# Mutating a minibinder against an Aquimarina YbaB/EbfC protein

How does a small helical protein grip a surface of flexible methionines and other greasy side chains, with charged residues scattered among them? Covering nonpolar groups is generally favorable, but burying a charge costs it the surrounding water. That is the problem posed by this site on a YbaB/EbfC family nucleoid-associated protein from Aquimarina. All the structures and binding outcomes here are computed, and none is measured.

Target sequence: MFGDMMGMMNKLKESQEKVAQTKERLHTVLIDEQSSDGLLKVTLTANRTIKRIEVADELMEDKEQLEDYLILTLNKAIAKATSINEAELAAAAKDGLPNIPGMDKFM

Starting binder, 88 residues: MSKEEKKKRAKELYEKIMKLFEELRELLKELGKGDSEDSKELAYLSKEFKEEYEKVRKEGVPDLDAFIFFEKLMIEALKEEIEKLKSQ

Here is the predicted structure of the unmutated complex.
Amino acid sequence: MFGDMMGMMNKLKESQEKVAQTKERLHTVLIDEQSSDGLLKVTLTANRTIKRIEVADELMEDKEQLEDYLILTLNKAIAKATSINEAELAAAAKDGLPNIPGMDKFM
Amino acid sequence: MSKEEKKKRAKELYEKIMKLFEELRELLKELGKGDSEDSKELAYLSKEFKEEYEKVRKEGVPDLDAFIFFEKLMIEALKEEIEKLKSQ
Repeated sequence: MFGDMMGMMNKLKESQEKVAQTKERLHTVLIDEQSSDGLLKVTLTANRTIKRIEVADELMEDKEQLEDYLILTLNKAIAKATSINEAELAAAAKDGLPNIPGMDKFM
Repeated sequence: MSKEEKKKRAKELYEKIMKLFEELRELLKELGKGDSEDSKELAYLSKEFKEEYEKVRKEGVPDLDAFIFFEKLMIEALKEEIEKLKSQ
């Protein structure tokens, strides 16, 4: 009687497992960003943990310039990590959904 | 829709699904099928769905739209089964 719903439930559970697996993987995915001139380089995980900051000697000469570079480059890196994080998790969640013709128009 | 609006929508659909599960359970009971394999499958489905919703509520999901889509599919499937039983 409920075979289709049993199948849908199994797909939901698979989707949630894939999301959990993706969450674990994203802790290890590294994103590199840098200032336009390359003087500041940062590395984050896709979960937005900062792993490395590399500052060129030229930036060490002007505290306010370094602070401006940090704000700009870190915010750029966080935006990139956030985009990757959200796309990967959304894709993992949708990978387990039933593929029924025409159902995408209900979303 | 904001994330908060999507969470509210998911809860509304969850509550509707749980009502449909109960309606279907009552129909099976009225048809003398309270101890049938269909009733056991329904109880399993209801329990599993409740557990998956609790994961969404406690841990969140990265895509509430996908979960809401699943809930809409469940509602249509449950309504279809109820109509089948009423036509017997």

Initially, binder helices 2 and 3 cover the target's N-terminal stretch, including F2, M5, M8, M9 and L12, and helix 3 also reaches the target's C-terminal M103 and F106. Every mutation is in the binder. Each mutant is built on and compared with the baseline, meaning the best design so far.

1. It seems from the prediction that A77Q, placed in the starting design, favors binding. In helix 3, both alanine and glutamine pack against target M5, so the contacts alone do not explain the gain. The longer side chain may cover more of the methionine while leaving its amide in water. This mutant becomes the baseline.

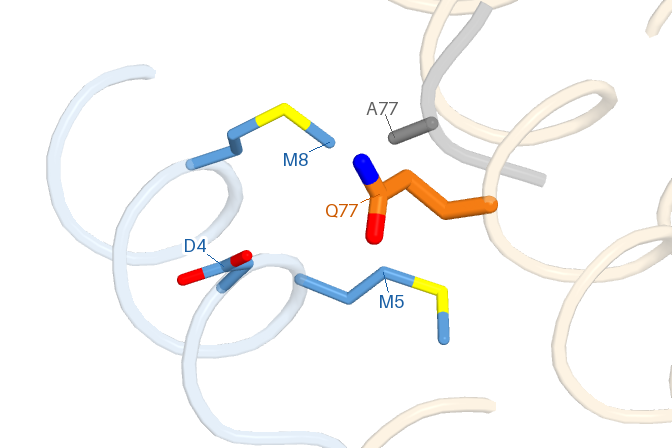
A77Q beside target D4, M5 and M8, with the old side chain gray, the new one orange and target residues blue. Only one of the repeated predictions is pictured each time, with dashes for its possible hydrogen bonds; a bond that most other predictions lack is treated as absent in the text.

2. Carrying E52Q, D65E, L73R and L78Q, the binder improves in predicted binding. In helix 2, Q52 still lies against target L12 and K13. In helix 3, E65 loses target F106, Q78 only grazes target M5, and R73 trades packing on target M8 for a hydrogen bond to the target's P101 backbone. Binder L28 replaces L24 against target F2, and binder E41 gains a bond to the F2 backbone. No single mutation can be credited, and all four enter the baseline.

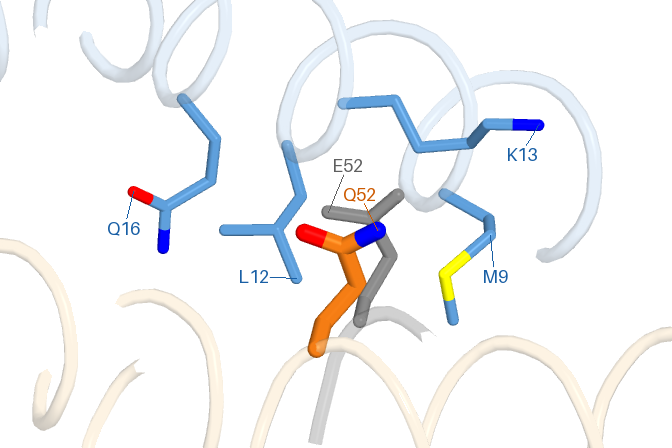
E52Q with target M9, L12, K13 and Q16.

3. The E81D mutant is predicted to engage the target about as strongly as the baseline. Both acids rest against target F2 from helix 3, so glutamate's extra methylene appears dispensable. The baseline keeps E81.

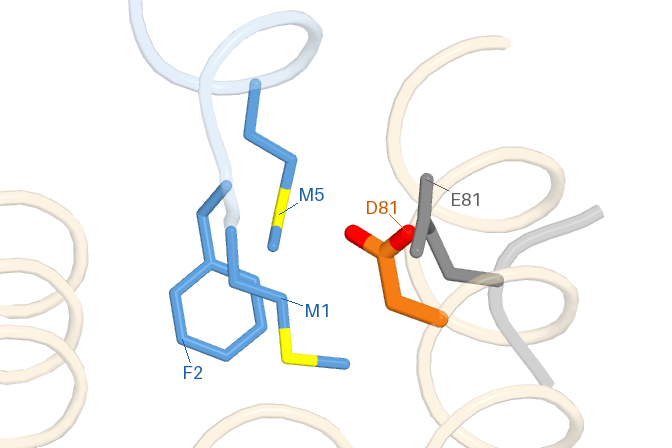
E81D with target M1, F2 and M5.

4. The L42M mutation is neutral for modelled binding. Methionine, similarly nonpolar, takes over leucine's packing on target F2 from helix 2. Binder F70 loses target I100 and binder R73 loses its backbone bond, at no evident cost. L42 stays.

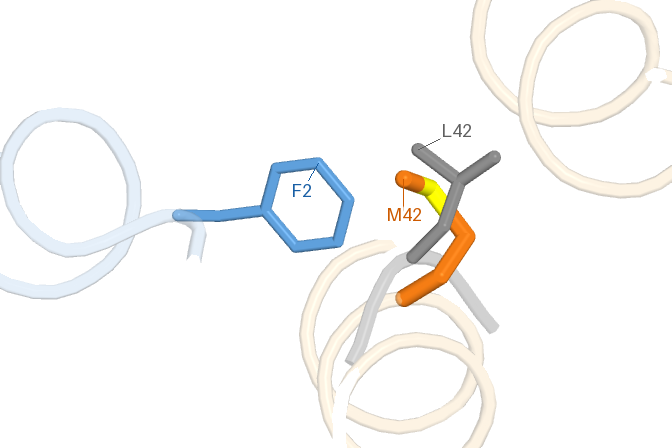
L42M with target F2.

5. E59D appears inconsequential for predicted binding. This loop position only brushes target K23 with either acid, so shortening it sacrifices little. The bond from binder R73 to target P101 again disappears, suggesting that it is not essential. E59 stays.

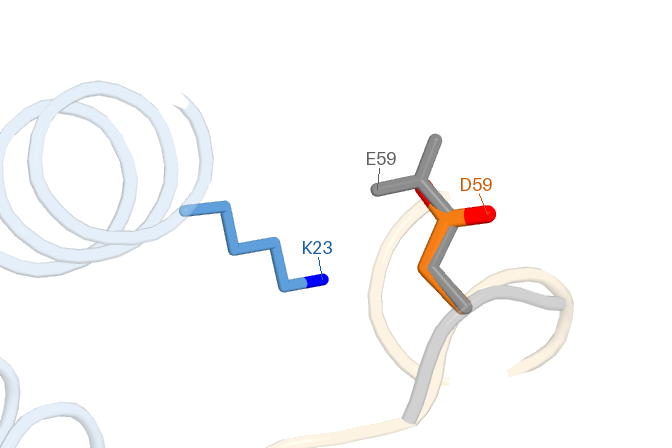
E59D with target K23.

6. With E41R, E48W, Q78M and E81M, the binder is greatly impaired in predicted binding. The mutations remove E41's bond to the target F2 backbone and E48's salt bridge to target K13, both from helix 2, and replace helix 3 residues near target M5 and F2. Losing the polar pairings may matter, but no reliable complex emerges, so there are no new contacts to interpret. All four are dropped.

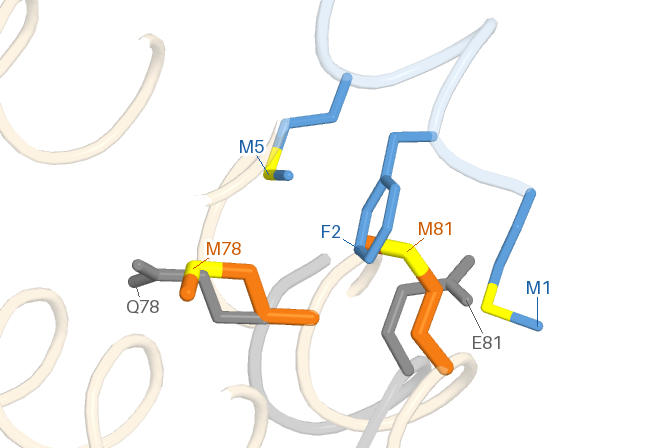
E81M and Q78M with target M1, F2 and M5.

7. The Q78E mutant is expected to bind less strongly than the baseline. Either side chain makes only glancing contact with target M5. Binder F70 loses target I100, but that also happens harmlessly with L42M. A plausible explanation is that a negative charge is costly so near a nonpolar surface. Q78 stays.

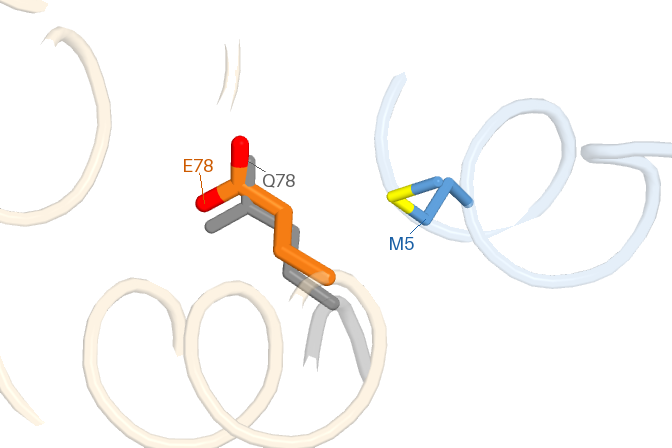
Q78E with target M5.

8. V56I is neutral for computed binding. The extra carbon turns a marginal contact from helix 2 into packing against target Q16, while binder F70 loses target I100. Covering a polar residue may offer little reward, and V56 is kept.

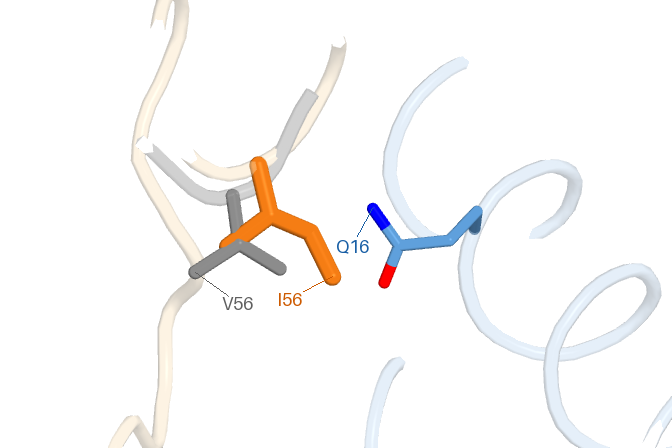
V56I with target Q16.

9. Placed in the baseline, E41D seems to make little difference to predicted binding. Glutamate bonds to the target F2 backbone and packs on target M6, whereas the shorter aspartate hardly reaches either. Those contacts apparently contribute little. E41 stays.

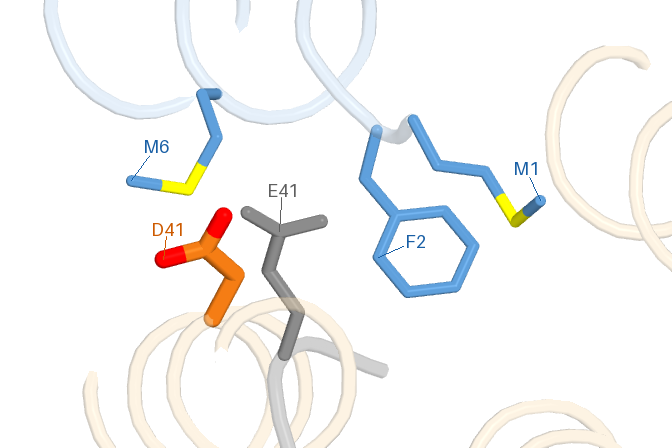
E41D with target M1, F2 and M6.

10. Carrying A66R, the binder is essentially unchanged in modelled binding. Alanine in helix 3 just grazes target L97, while arginine lies against target K94, M103 and M107 and bonds to the target's F106 backbone. Immobilizing a long, charged side chain may cost as much as these contacts return. A66 stays.

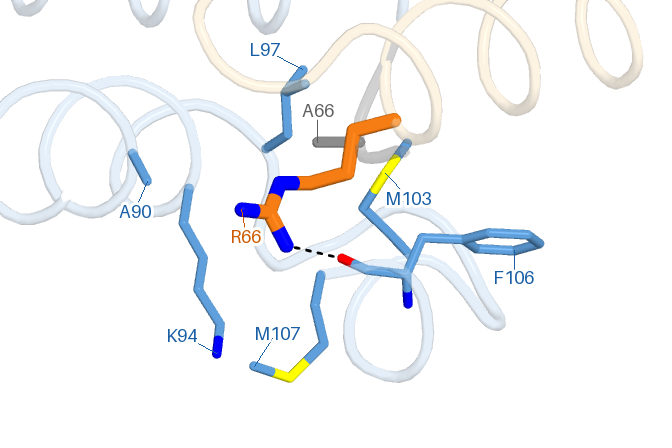
A66R with target A90, K94, L97, M103, F106 and M107.

11. The L42A mutant is predicted to bind about as strongly as the baseline. Alanine gives up most of the contact with target F2, but binder L24 and D38 now pack against that ring and may compensate. L42 is retained.

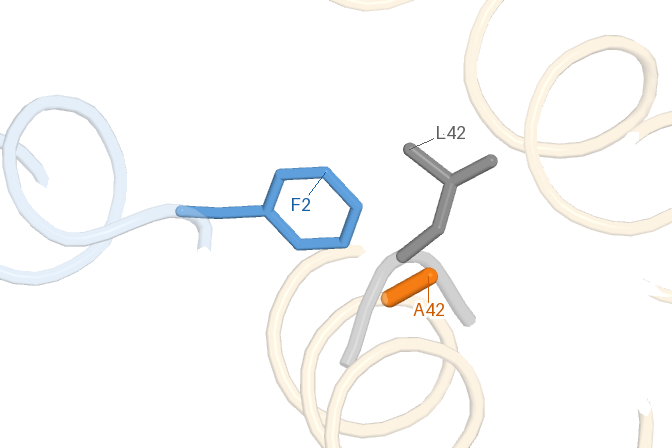
L42A with target F2.

12. D63V helps predicted binding. Aspartate in helix 3 forms a salt bridge with target K94, whereas valine packs against target V19. Nearby, binder E59 gains a salt bridge to target K23, binder V56 meets target Q16, and binder P62 meets target E86. A small nonpolar side chain may seat this end of the binder better than the charge pair does. V63 joins the baseline.

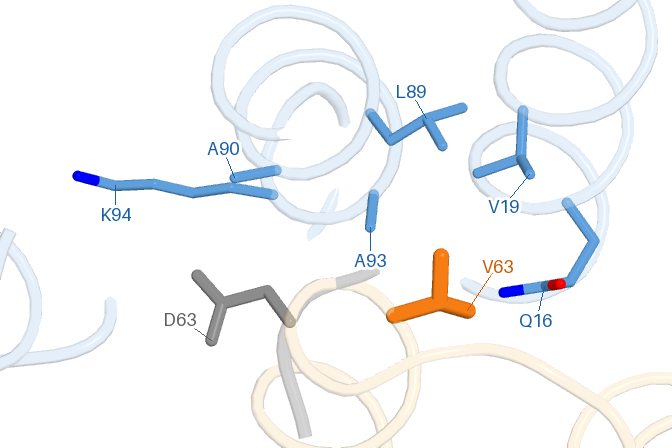
D63V with target Q16, V19, L89, A90, A93 and K94.

13. Together, F69E, F70V, Q78M and L85V, all in helix 3, are predicted to be unfavorable to binding. E69 keeps target M103 and gains F106 but loses I100 and P101. V70 leaves target M8 and L12 for L97. M78 and V85 pack on target M5 and M1, respectively, while binder D38 and E41 lose their backbone bonds. Uncovering the target's M8 and L12 is a plausible cost, though no mutant isolates it. None is kept.

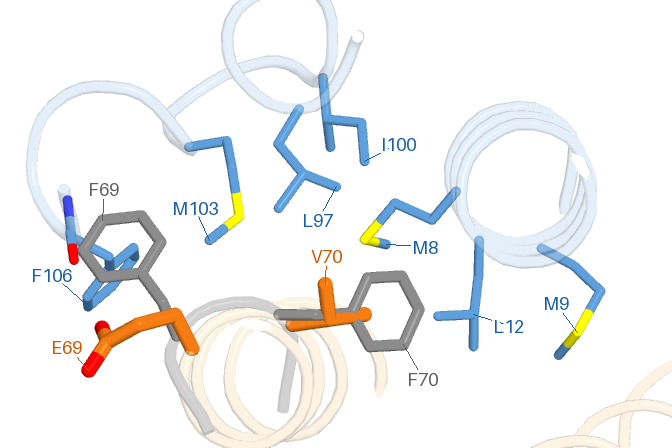
F70V and F69E with target M8, M9, L12, L97, I100, M103 and F106.

14. With L42F, predicted binding is about the same. The ring reaches target M5 as well as F2, but binder L28 loses that F2 contact and binder D38 and E41 lose their backbone bonds. The target's N-terminus seems to adjust to side chains of very different sizes here. L42 stays.

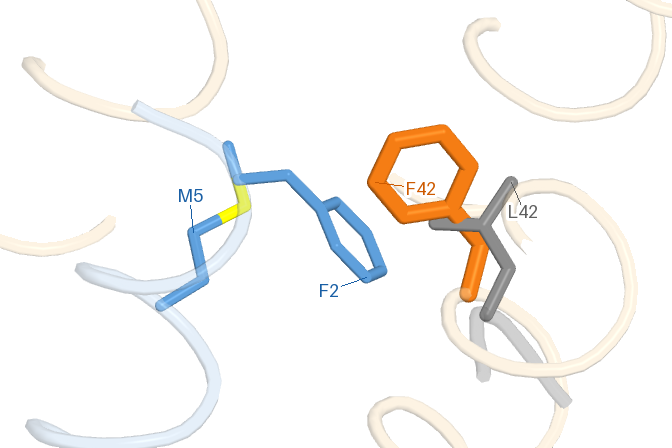
L42F with target F2 and M5.

15. The mutant combining L42F, Q52I, V56N and V63E is expected to bind far less strongly than the baseline. F42 again reaches target M5, I52 adds target M9, and N56 slips away from target Q16. E63 keeps target V19 and forms a salt bridge to target K23. The contacts do not explain so large a loss. Since L42F alone is neutral, suspicion falls on the other three or the combination, perhaps on restoring an acid at 63. All are dropped.

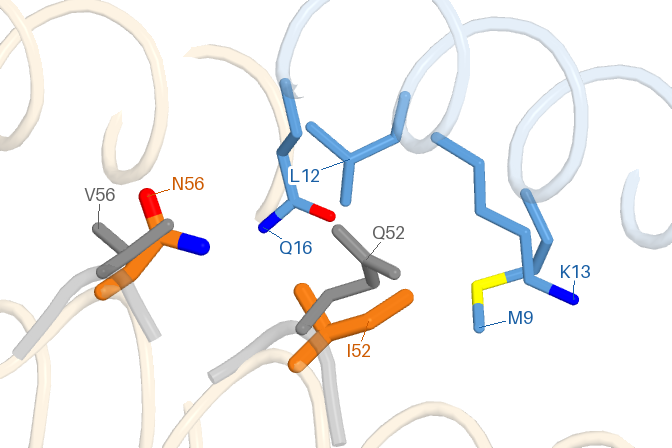
Q52I and V56N with target M9, L12, K13 and Q16.

16. Q52D is neutral for computed binding. Aspartate keeps target L12 but no longer packs on target K13, and binder Y44 loses its hydrogen bond to that lysine. This position apparently tolerates a shorter, charged side chain. Q52 stays.

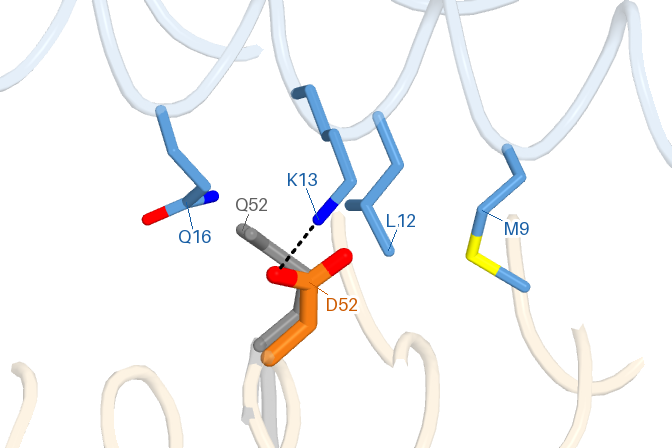
Q52D with target M9, L12, K13 and Q16.

17. The combination of L45R, V63Y, F70L and R73E seems highly unfavorable to predicted binding. In the baseline, L45 in helix 2 covers target M5, M6 and M9. V63 meets target V19, F70 covers target M8 and L12, and R73 lightly touches target M8 and P101. The mutant cannot be placed on the target with confidence. A charge amid the methionines is a likely problem, but the four effects cannot be separated. The baseline stands.

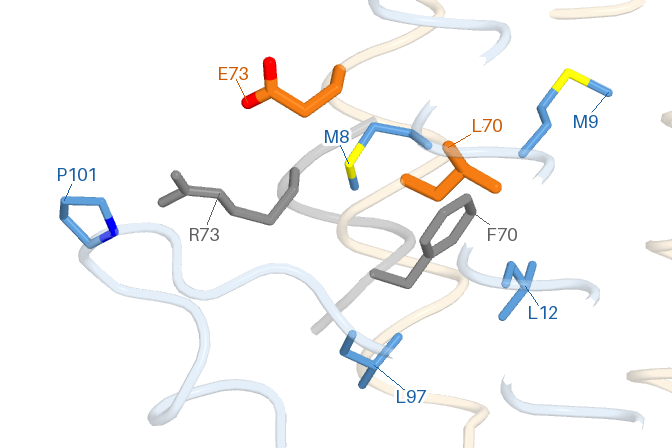
F70L and R73E with target M8, M9, L12, L97 and P101.

18. Carrying F69L, the binder improves in predicted binding. Phenylalanine packs on target I100, P101 and M103, whereas leucine packs on target F106. Binder R73 gains target M8 and G102, and binder A66 gains target K94, although binder V56 loses target Q16. The smaller, still nonpolar side chain may let the target's tail settle closer to helix 3. L69 is kept.

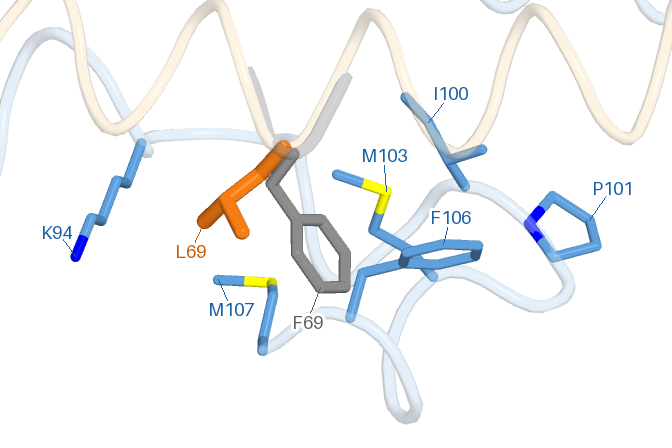
F69L with target K94, I100, P101, M103, F106 and M107.

Mutant 18 is the best design overall, carrying E52Q, D63V, D65E, F69L, L73R, A77Q and L78Q. It is predicted to bind far better than the start, with a confidently modelled interface.

Final binder: MSKEEKKKRAKELYEKIMKLFEELRELLKELGKGDSEDSKELAYLSKEFKEQYEKVRKEGVPVLEAFILFEKRMIEQQKEEIEKLKSQ

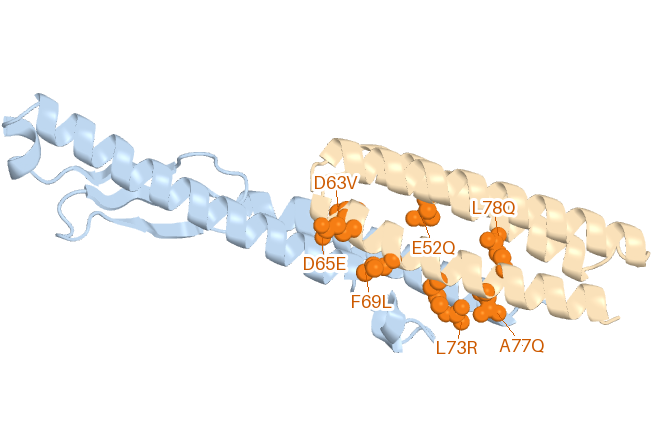
The final complex, with the target pale blue, the binder pale orange and side chains that differ from the start as orange spheres.

The predictions favor a nonpolar center, with binder L45, F49, F67, F70 and M74 covering target M5, M6, M8, M9 and L12, although none of these binder positions is tested alone. Around it, binder E48 and E59 pair with target K13 and K23, and binder R73 lies along the target's tail. The clearest individual preferences are glutamine over alanine at binder position 77, against target M5; valine over aspartate at 63, against target V19; and leucine over phenylalanine at 69, against target F106.

Binder position 42 accepts nonpolar side chains from alanine to phenylalanine, and 41, 52, 59 and 81 tolerate aspartate. The predictions argue against glutamate at 78 and, less certainly because the mutations come in groups, against charging 45 or shrinking 70. They also caution against adding bulk merely to gain contacts, which brings no predicted benefit at 42, 56 or 66.